# Substitutions in a minibinder directed at PilT

The target is the twitching motility protein PilT from Oscillatoriophycideae.

Target sequence: MLAVDTNTFVRLLTQDDEPQYDKSLQIFQKQDIFVPDTVLLETEWVLRFAYNFKPSEICQVFRNLLGLPNVHPTNATLIAQALRWHENSLDFADALHLAQSQSCSVLYTLDAKFAKR

Starting binder sequence: SNFRQFSGNFSEDDMRRLEKIVKRIREAMDGGDDKDVKKELEEFKAFVEKQLRRLKKRLKKSDDPEEREELQELIRQLRVENPIADILLGRLS

Co-folded model of the target and the binder:
Amino acid sequence: MLAVDTNTFVRLLTQDDEPQYDKSLQIFQKQDIFVPDTVLLETEWVLRFAYNFKPSEICQVFRNLLGLPNVHPTNATLIAQALRWHENSLDFADALHLAQSQSCSVLYTLDAKFAKR
Amino acid sequence: SNFRQFSGNFSEDDMRRLEKIVKRIREAMDGGDDKDVKKELEEFKAFVEKQLRRLKKRLKKSDDPEEREELQELIRQLRVENPIADILLGRLS
């Protein structure tokens, strides 16, 4: 299993450099891929700010790639929840942090108690 | 009126056809027949690439900011489907 970096992910998704797309594609085709949470965070930021992707577009992209049988996130359920919040206007880094904190009774309770309506 | 035909033809019908093709790919994968899956993925890739060429050509000729943004959004949506097909095709033996 190979951990992918942000550049590989971005080259694959944006396809704006054909040689780098082909190299990234071979990486995704040849082995099982681990996607670190930090790579998702960095990729979201690059797609949003450098490539003008909307949150719904980024969430669709991430669902499609992370749904592939050889692509493994740290926690698919947790990331799916973060993507749902991101689609509904929560910043992706905040959504991922909240999802990771959700199982911690103390931190989650404080966030829910002070959440804006 | 030509703006209405452009939007309806491209955003609704083309996306519905794309979703139907994706559904057929998933059904073929569940059936376990790699030849059917490969055939559907090749058809999907050809469809996506044809639509991308059409959209890029229209974008090149457009100087309406609203139309340009709509075309760029459609291009982004279709472009991200291409890597998915390529990954799956390369992993089938």
């Amino acid at each position: 299993m190979l951990a992918v970096d942000t550049n590989t992910f971005v080259r694959l998704l944006t396809q704006d450099d054909e040689p780098q797309y082909d190299k990234s594609l071979q990486i995704f085709q040849k082995q099982d891929i681990f996607v670190p949470d930090t790579v998702l965070l960095e990729t979201e930021w690059v797609l949003r700010f450098a490539y003008n992707f909307k949150p719904s577009e980024i969430c669709q992209v991430f669902r499609n790639l992370l749904g592939l049988p050889n692509v493994h996130p740290t926690n698919a359920t947790l990331i799916a929840q973060a993507l749902r919040w991101h689609e509904n206007s929560l910043d992706f880094a905040d959504a991922l942090h909240l999802a990771q904190s959700q199982s911690c009774s103390v931190l989650y309770t404080l966030d829910a108690k002070f959440a804006k309506r | 009126s030509n703006f209405r035909q452009f939007s309806g033809n491209f955003s609704e019908d083309d996306m519905r056809r794309l979703e139907k093709i994706v559904k057929r790919i998933r059904e073929a994968m569940d059936g376990g027949d790699d030849k059917d899956v490969k055939k559907e993925l090749e058809e999907f890739k050809a469809f996506v690439e044809k639509q991308l060429r059409r959209l890029k050509k229209r974008l090149k000729k457009s100087d309406d900011p609203e139309e340009r943004e709509e075309l760029q959004e459609l291009i982004r949506q279709l472009r991200v489907e291409n890597p998915i097909a390529d990954i799956l095709l390369g992993r089938l033996s």

All structures and effects on binding described here are computed rather than measured, and should be read as plausible estimates.

## Trial 1: R76E+D86S+R91A

In the R76E+D86S+R91A variant, predicted recognition of the target is poorer than in the parent, here the starting design. In the parent's fourth helix, R76 forms a salt bridge with target E57, D86 hydrogen-bonds to target Y21, and R91 to the backbone of target Q29. Reversing one charge and shortening two side chains may disrupt these links, but the variant cannot be placed reliably on the target. The parent is retained.

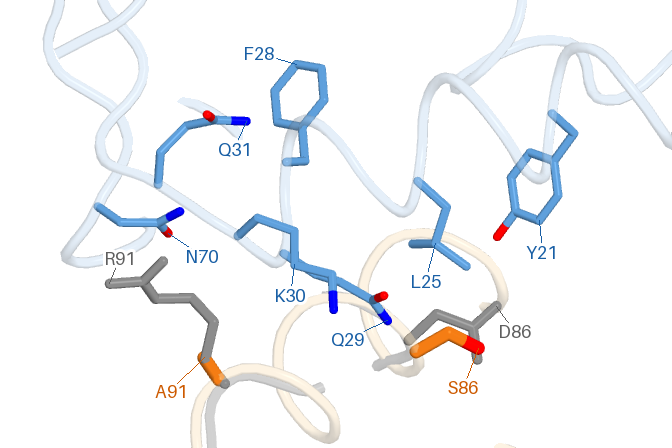
D86S and R91A overlaid on the parent's pose near target Y21, Q29 and N70, with old side chains in gray, new ones in orange and target residues in blue. Here and below, any dashes link polar atoms that lie close in one sampled model; some don't hold up in repeat predictions, and the text doesn't count them.

## Trial 2: E69D+E73Q+R91Q

In comparison to the parent, the binder carrying E69D+E73Q+R91Q shows essentially no change in predicted affinity. E73Q removes both a salt bridge with target K54 and a like-charge encounter with target E57, effects that may cancel. Binder Q91 hydrogen-bonds to target N70 instead of the Q29 backbone, while binder position 69 still only grazes target K54. None is adopted.

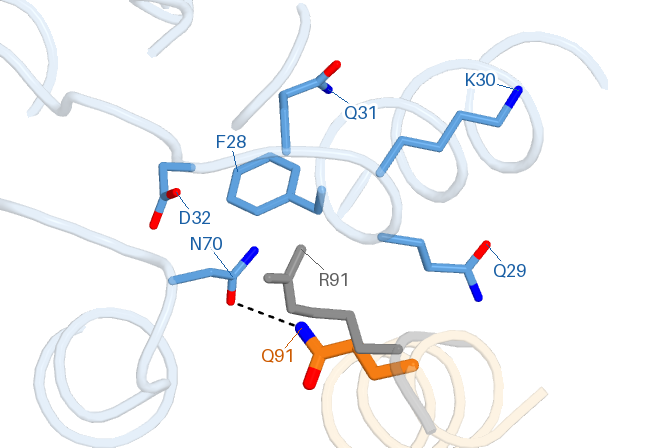
R91Q with target Q29, Q31 and N70.

## Trial 3: M29Y+D86K

M29Y+D86K pushes predicted binding upward. Binder K86 gives up the hydrogen bond to target Y21 but keeps the contacts with target L25 and Q29, while Y29, in the binder's second helix, brushes target P69. Binder I87 and L88 gain contact with target L25 and P69, respectively, although binder P83 leaves target Q15 and binder R91 loses its bond to the target backbone. Added nonpolar packing may outweigh these losses. The variant becomes the parent.

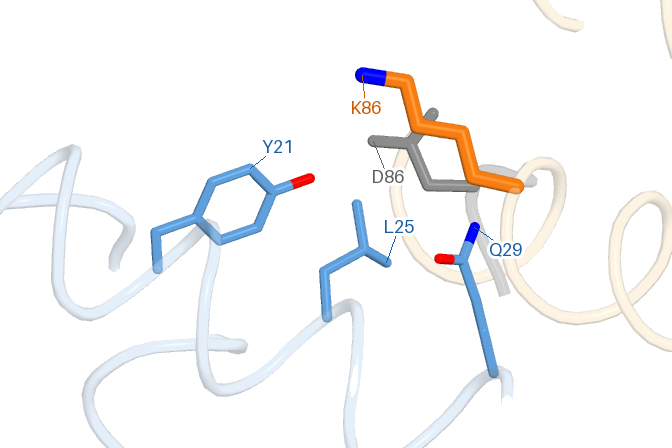
D86K with target Y21, L25 and Q29.

## Trial 4: I84Y

For I84Y, the predicted outcome is a large loss of affinity. Binder I84 sits against target N64, L65 and L68, and with tyrosine there, no dependable binding arrangement emerges. This largely nonpolar site probably lacks room for a long, rigid ring ending in a hydroxyl group. The substitution is discarded.

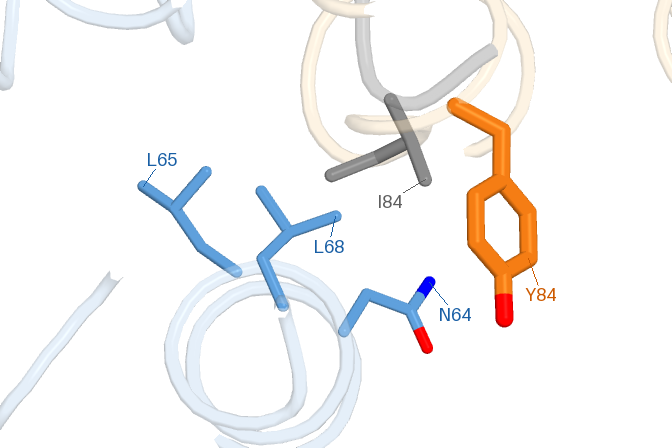
I84Y overlaid on the parent's pose beside target N64, L65 and L68.

## Trial 5: E73Q+P83T

In the E73Q+P83T variant, modelled recognition is greatly improved over the parent. Binder T83 preserves proline's packing against target L12 and Y21 and adds hydrogen bonds to target Q15 and Y21. Binder Q73 loses the salt bridge to target K54 but lies against target E57 without repulsion, and binder R91 regains its bond to the target Q29 backbone. Since E73Q was part of a neutral combination in trial 2, threonine is the likelier contributor, though it is not tested alone. Both are carried forward.

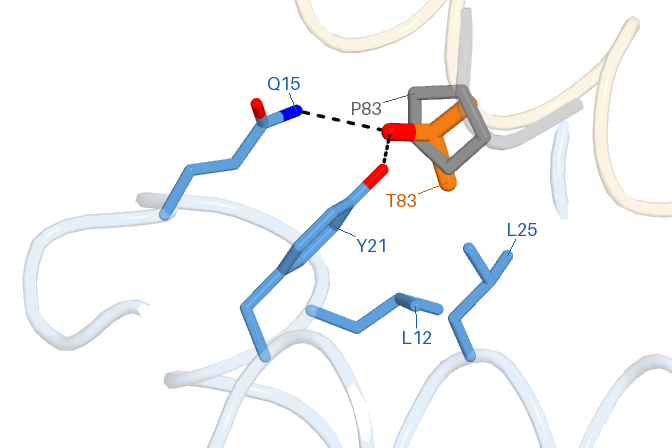
P83T with target L12, Q15, Y21 and L25.

## Trial 6: E69D+Q73F+V80I

Relative to the parent, the binder carrying E69D+Q73F+V80I shows a loss of predicted affinity. Binder E69 forms a salt bridge with target K54 in this parent, which the shorter aspartate does not maintain. Binder F73 still meets target E57, and I80 still meets target V61. The missing bridge, a nonpolar ring beside a carboxylate, or added bulk at position 80 could each be responsible. The parent stands.

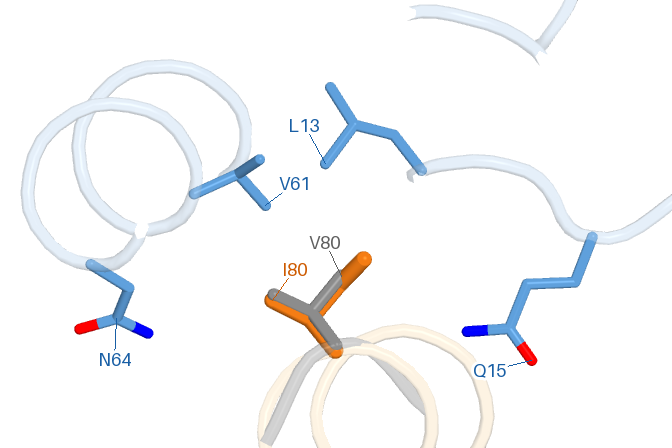
V80I with target L13, Q15, V61 and N64.

## Trial 7: I87F+R91L

I87F+R91L drives predicted binding sharply downward. In the parent, I87 rests against target F28 and L68, and R91 hydrogen-bonds to the target backbone at Q29 and Q31. Phenylalanine may crowd the hydrophobic patch, and a leucine side chain cannot donate hydrogen bonds. The variant's placement is too uncertain to check either explanation, and both substitutions are dropped.

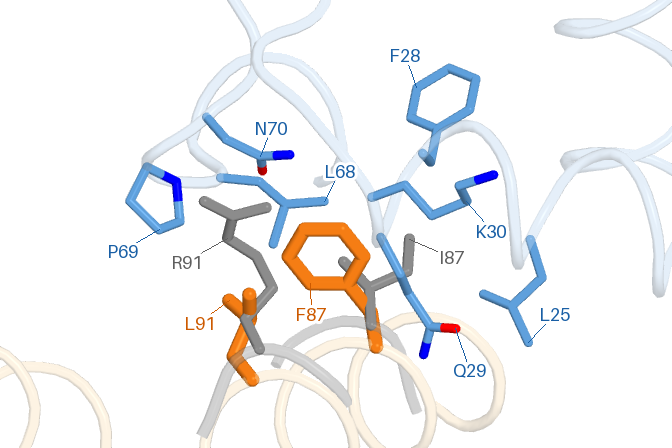
I87F and R91L with target F28, Q29, L68 and N70.

## Trial 8: N2I

For N2I, the prediction is a gain of affinity. N2, in the binder's first helix, contacts target Q60, whereas the isoleucine has no consistent partner in this variant. Elsewhere, binder Q77 comes to lie against target E57. The local contacts do not explain the gain, which may reflect a small shift in how the binder sits. I2 is carried forward.

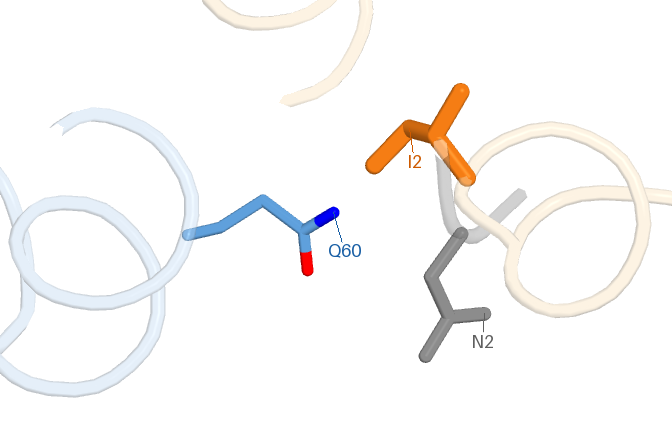
N2I with target Q60.

## Trial 9: R79P+E81N

In the R79P+E81N variant, predicted recognition roughly equals that of the parent. Binder P79 keeps the backbone hydrogen bond to target Q15, suggesting that the arginine side chain is dispensable. Binder N81 only skims target N64, to which glutamate was hydrogen-bonded, and binder E69 trades its bridge to target K54 for proximity to the like-charged target E57. These changes carry little apparent cost, and the parent is kept.

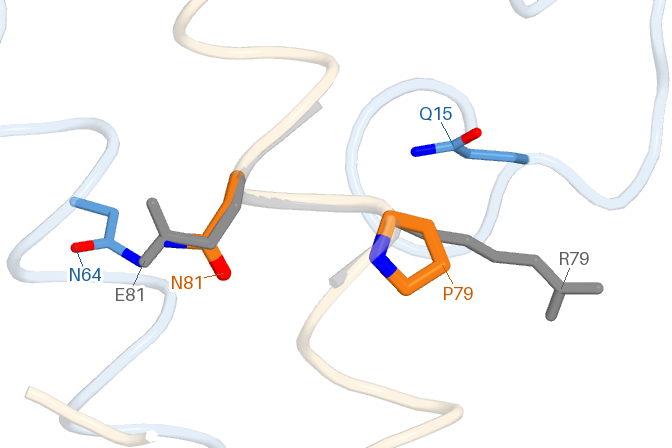
R79P and E81N with target Q15 and N64.

## Trial 10: D63K

Compared with the parent, the binder carrying D63K shows no appreciable change in computed affinity. Position 63 lies in a binder loop, where neither aspartate nor lysine engages the target, which probably explains why the charge reversal is tolerated. It is not adopted.

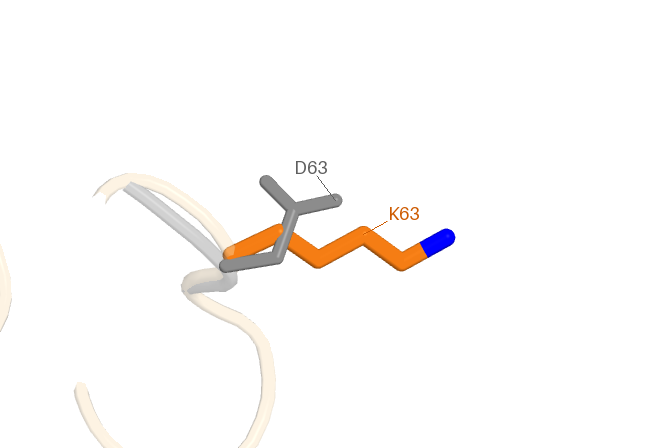
D63K, with no target residue near enough to be drawn.

## Trial 11: E43K+I84A+L88R

E43K+I84A+L88R moves predicted binding upward. Binder A84 retains only glancing contact with target N64 and L68, while binder V80 now reaches target N64 and binder I87 regains target L25. The smaller residue may let the helix settle closer. Binder R88 lies against target L68 as leucine did, presumably through its aliphatic stem, and K43, in the binder's third helix, has no lasting target contact. Their contributions cannot be separated, and all three enter the parent.

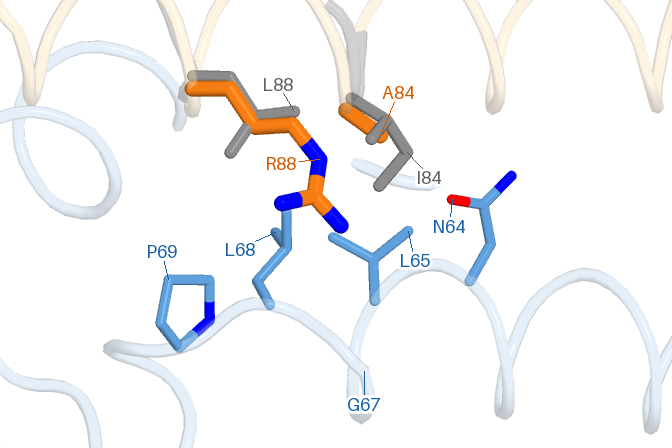
I84A and L88R with target N64, L65, L68 and P69.

## Trial 12: T83S+A84L+G90R

The predicted outcome of T83S+A84L+G90R is a large loss of affinity. Binder S83 keeps threonine's hydrogen bonds but, lacking its methyl group, loses target L12. Binder L84 restores packing with target N64, L65 and L68, yet binder Q77, V80 and R91 lose packing with target Q60, N64 and Q29, respectively. Binder R90 also brings a positive charge near target K30. Isoleucine was accommodated at position 84 earlier, so bulk there may be only part of the cause. The parent is retained.

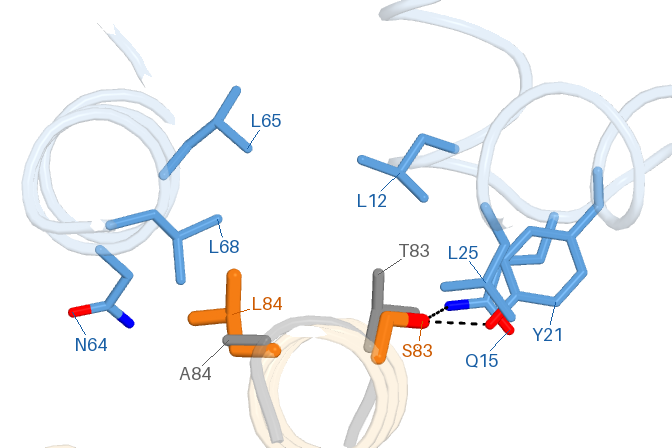
T83S and A84L with target L12, Q15, Y21, N64, L65 and L68.

## Trial 13: D30N+N82R

In the D30N+N82R variant, recognition is expected to be about equal to the parent's. Binder position 30 has no stable target contact with either residue, and the longer R82 just reaches target Q15. Both positions appear peripheral, and neither substitution is kept.

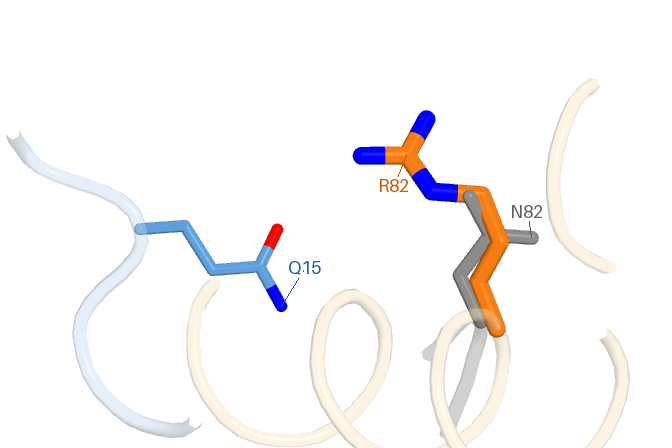
N82R with target Q15.

## Trial 14: E66V+G90A

In comparison to the parent, the binder carrying E66V+G90A shows much the same predicted affinity. Binder position 66 remains uninvolved in the interface. Binder A90 makes fuller contact with target Q29 than glycine did, but binder K86 loses its backbone hydrogen bond to that residue, and binder R91 loses its packing there and its bond to the target Q31 backbone. These changes may offset one another. The parent stands.

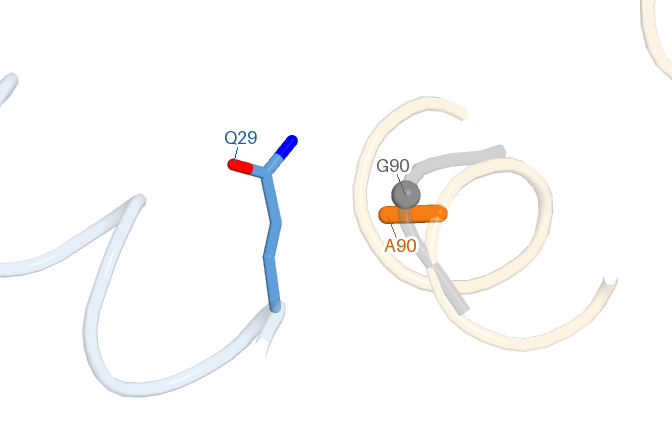
G90A with target Q29.

## Trial 15: R76E+R88L+G90Q

R76E+R88L+G90Q pushes modelled binding steeply downward. The parent's R76 lies against target F53 and pairs with target E57, so glutamate would replace attraction with repulsion. R88L restores an earlier residue beside target L68, and G90Q adds bulk near target Q29. As in trial 1, no trustworthy complex is obtained, which casts suspicion on the shared R76E without isolating it. All three are discarded.

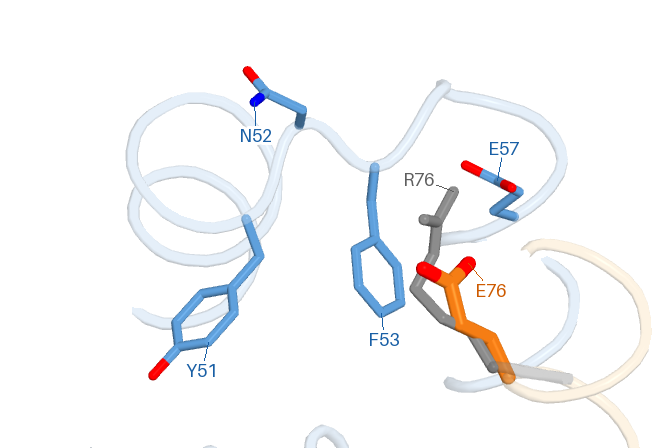
R76E with target Y51, N52, F53 and E57.

## Trial 16: E27A+D63K+R79K

For E27A+D63K+R79K, the prediction is essentially unchanged affinity. Binder positions 27 and 63 make no persistent target contact before or after. Binder K79 reproduces arginine's packing and backbone hydrogen bond with target Q15, as befits another long, basic residue. The parent is kept.

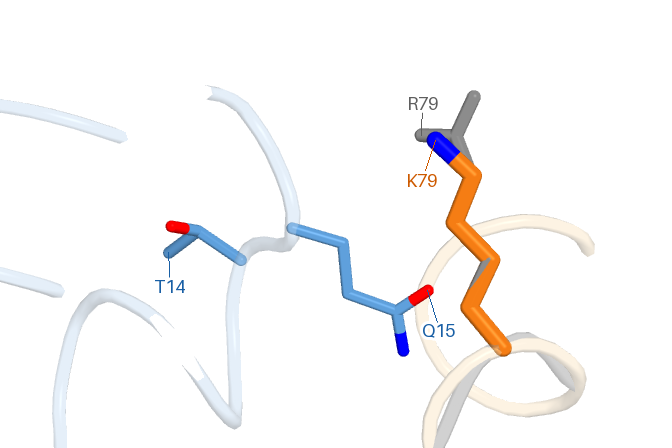
R79K with target T14 and Q15.

## Trial 17: R79K+N82R

In the R79K+N82R variant, computed recognition is on a par with the parent's. Binder K79 again preserves the interactions with target Q15, which binder R82 touches only lightly. Pairing two substitutions from neutral combinations appears to add nothing, and neither is adopted.

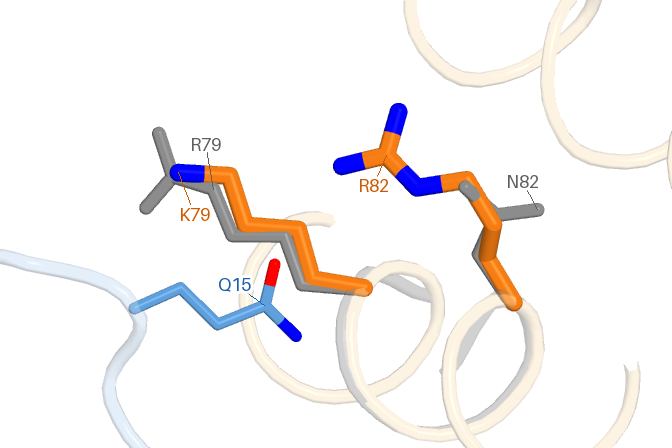
R79K and N82R with target Q15.

## The resulting design and the preferences of PilT

The best design is that of trial 11, which carries N2I+M29Y+E43K+E73Q+P83T+I84A+D86K+L88R and is predicted to bind far better than the starting design.

Final binder sequence: SIFRQFSGNFSEDDMRRLEKIVKRIREAYDGGDDKDVKKELEKFKAFVEKQLRRLKKRLKKSDDPEEREELQQLIRQLRVENTAAKIRLGRLS

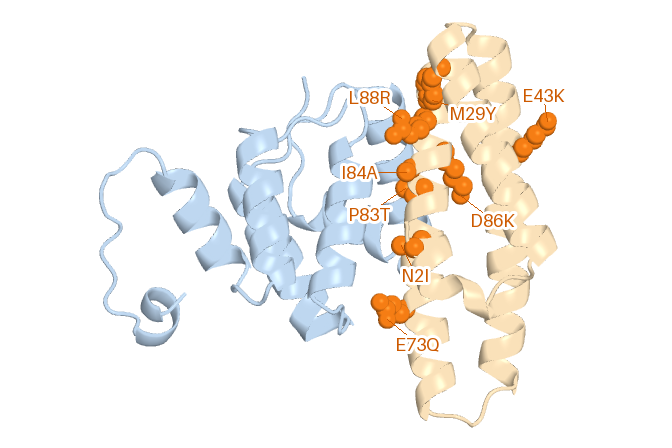
The whole final complex, with the target in pale blue, the binder in pale orange and side chains that differ from the start as orange spheres.

The predictions favor an interface carried by the binder's fourth helix, with moderately sized side chains at its center. Binder V80 meets target L13, V61 and N64, and binder I87 meets target L25, F28 and L68. Between them, threonine at position 83 combines nonpolar contact with hydrogen bonds to target Q15 and Y21, while alanine suffices at 84.

Around this center, the favored residues are polar. Near target E57, these are a positive residue at binder position 76 and neutral glutamines at 73 and 77. Further along, binder K86, R88 and R91 offer long side chains to target L25, L68 and N70, respectively, with R91 also bonding to the target backbone. Isoleucine is preferred at binder position 2 for unclear reasons, although it does contact target Q60 in the final complex. Binder positions 63, 79 and 82 tolerate the changes tried.

The predictions argue most directly against tyrosine at binder position 84. On the weaker evidence of combined substitutions, they also disfavor glutamate at 76, phenylalanine at 73 or 87, serine at 83 together with leucine at 84, long side chains at 90, and nonpolar residues at 91.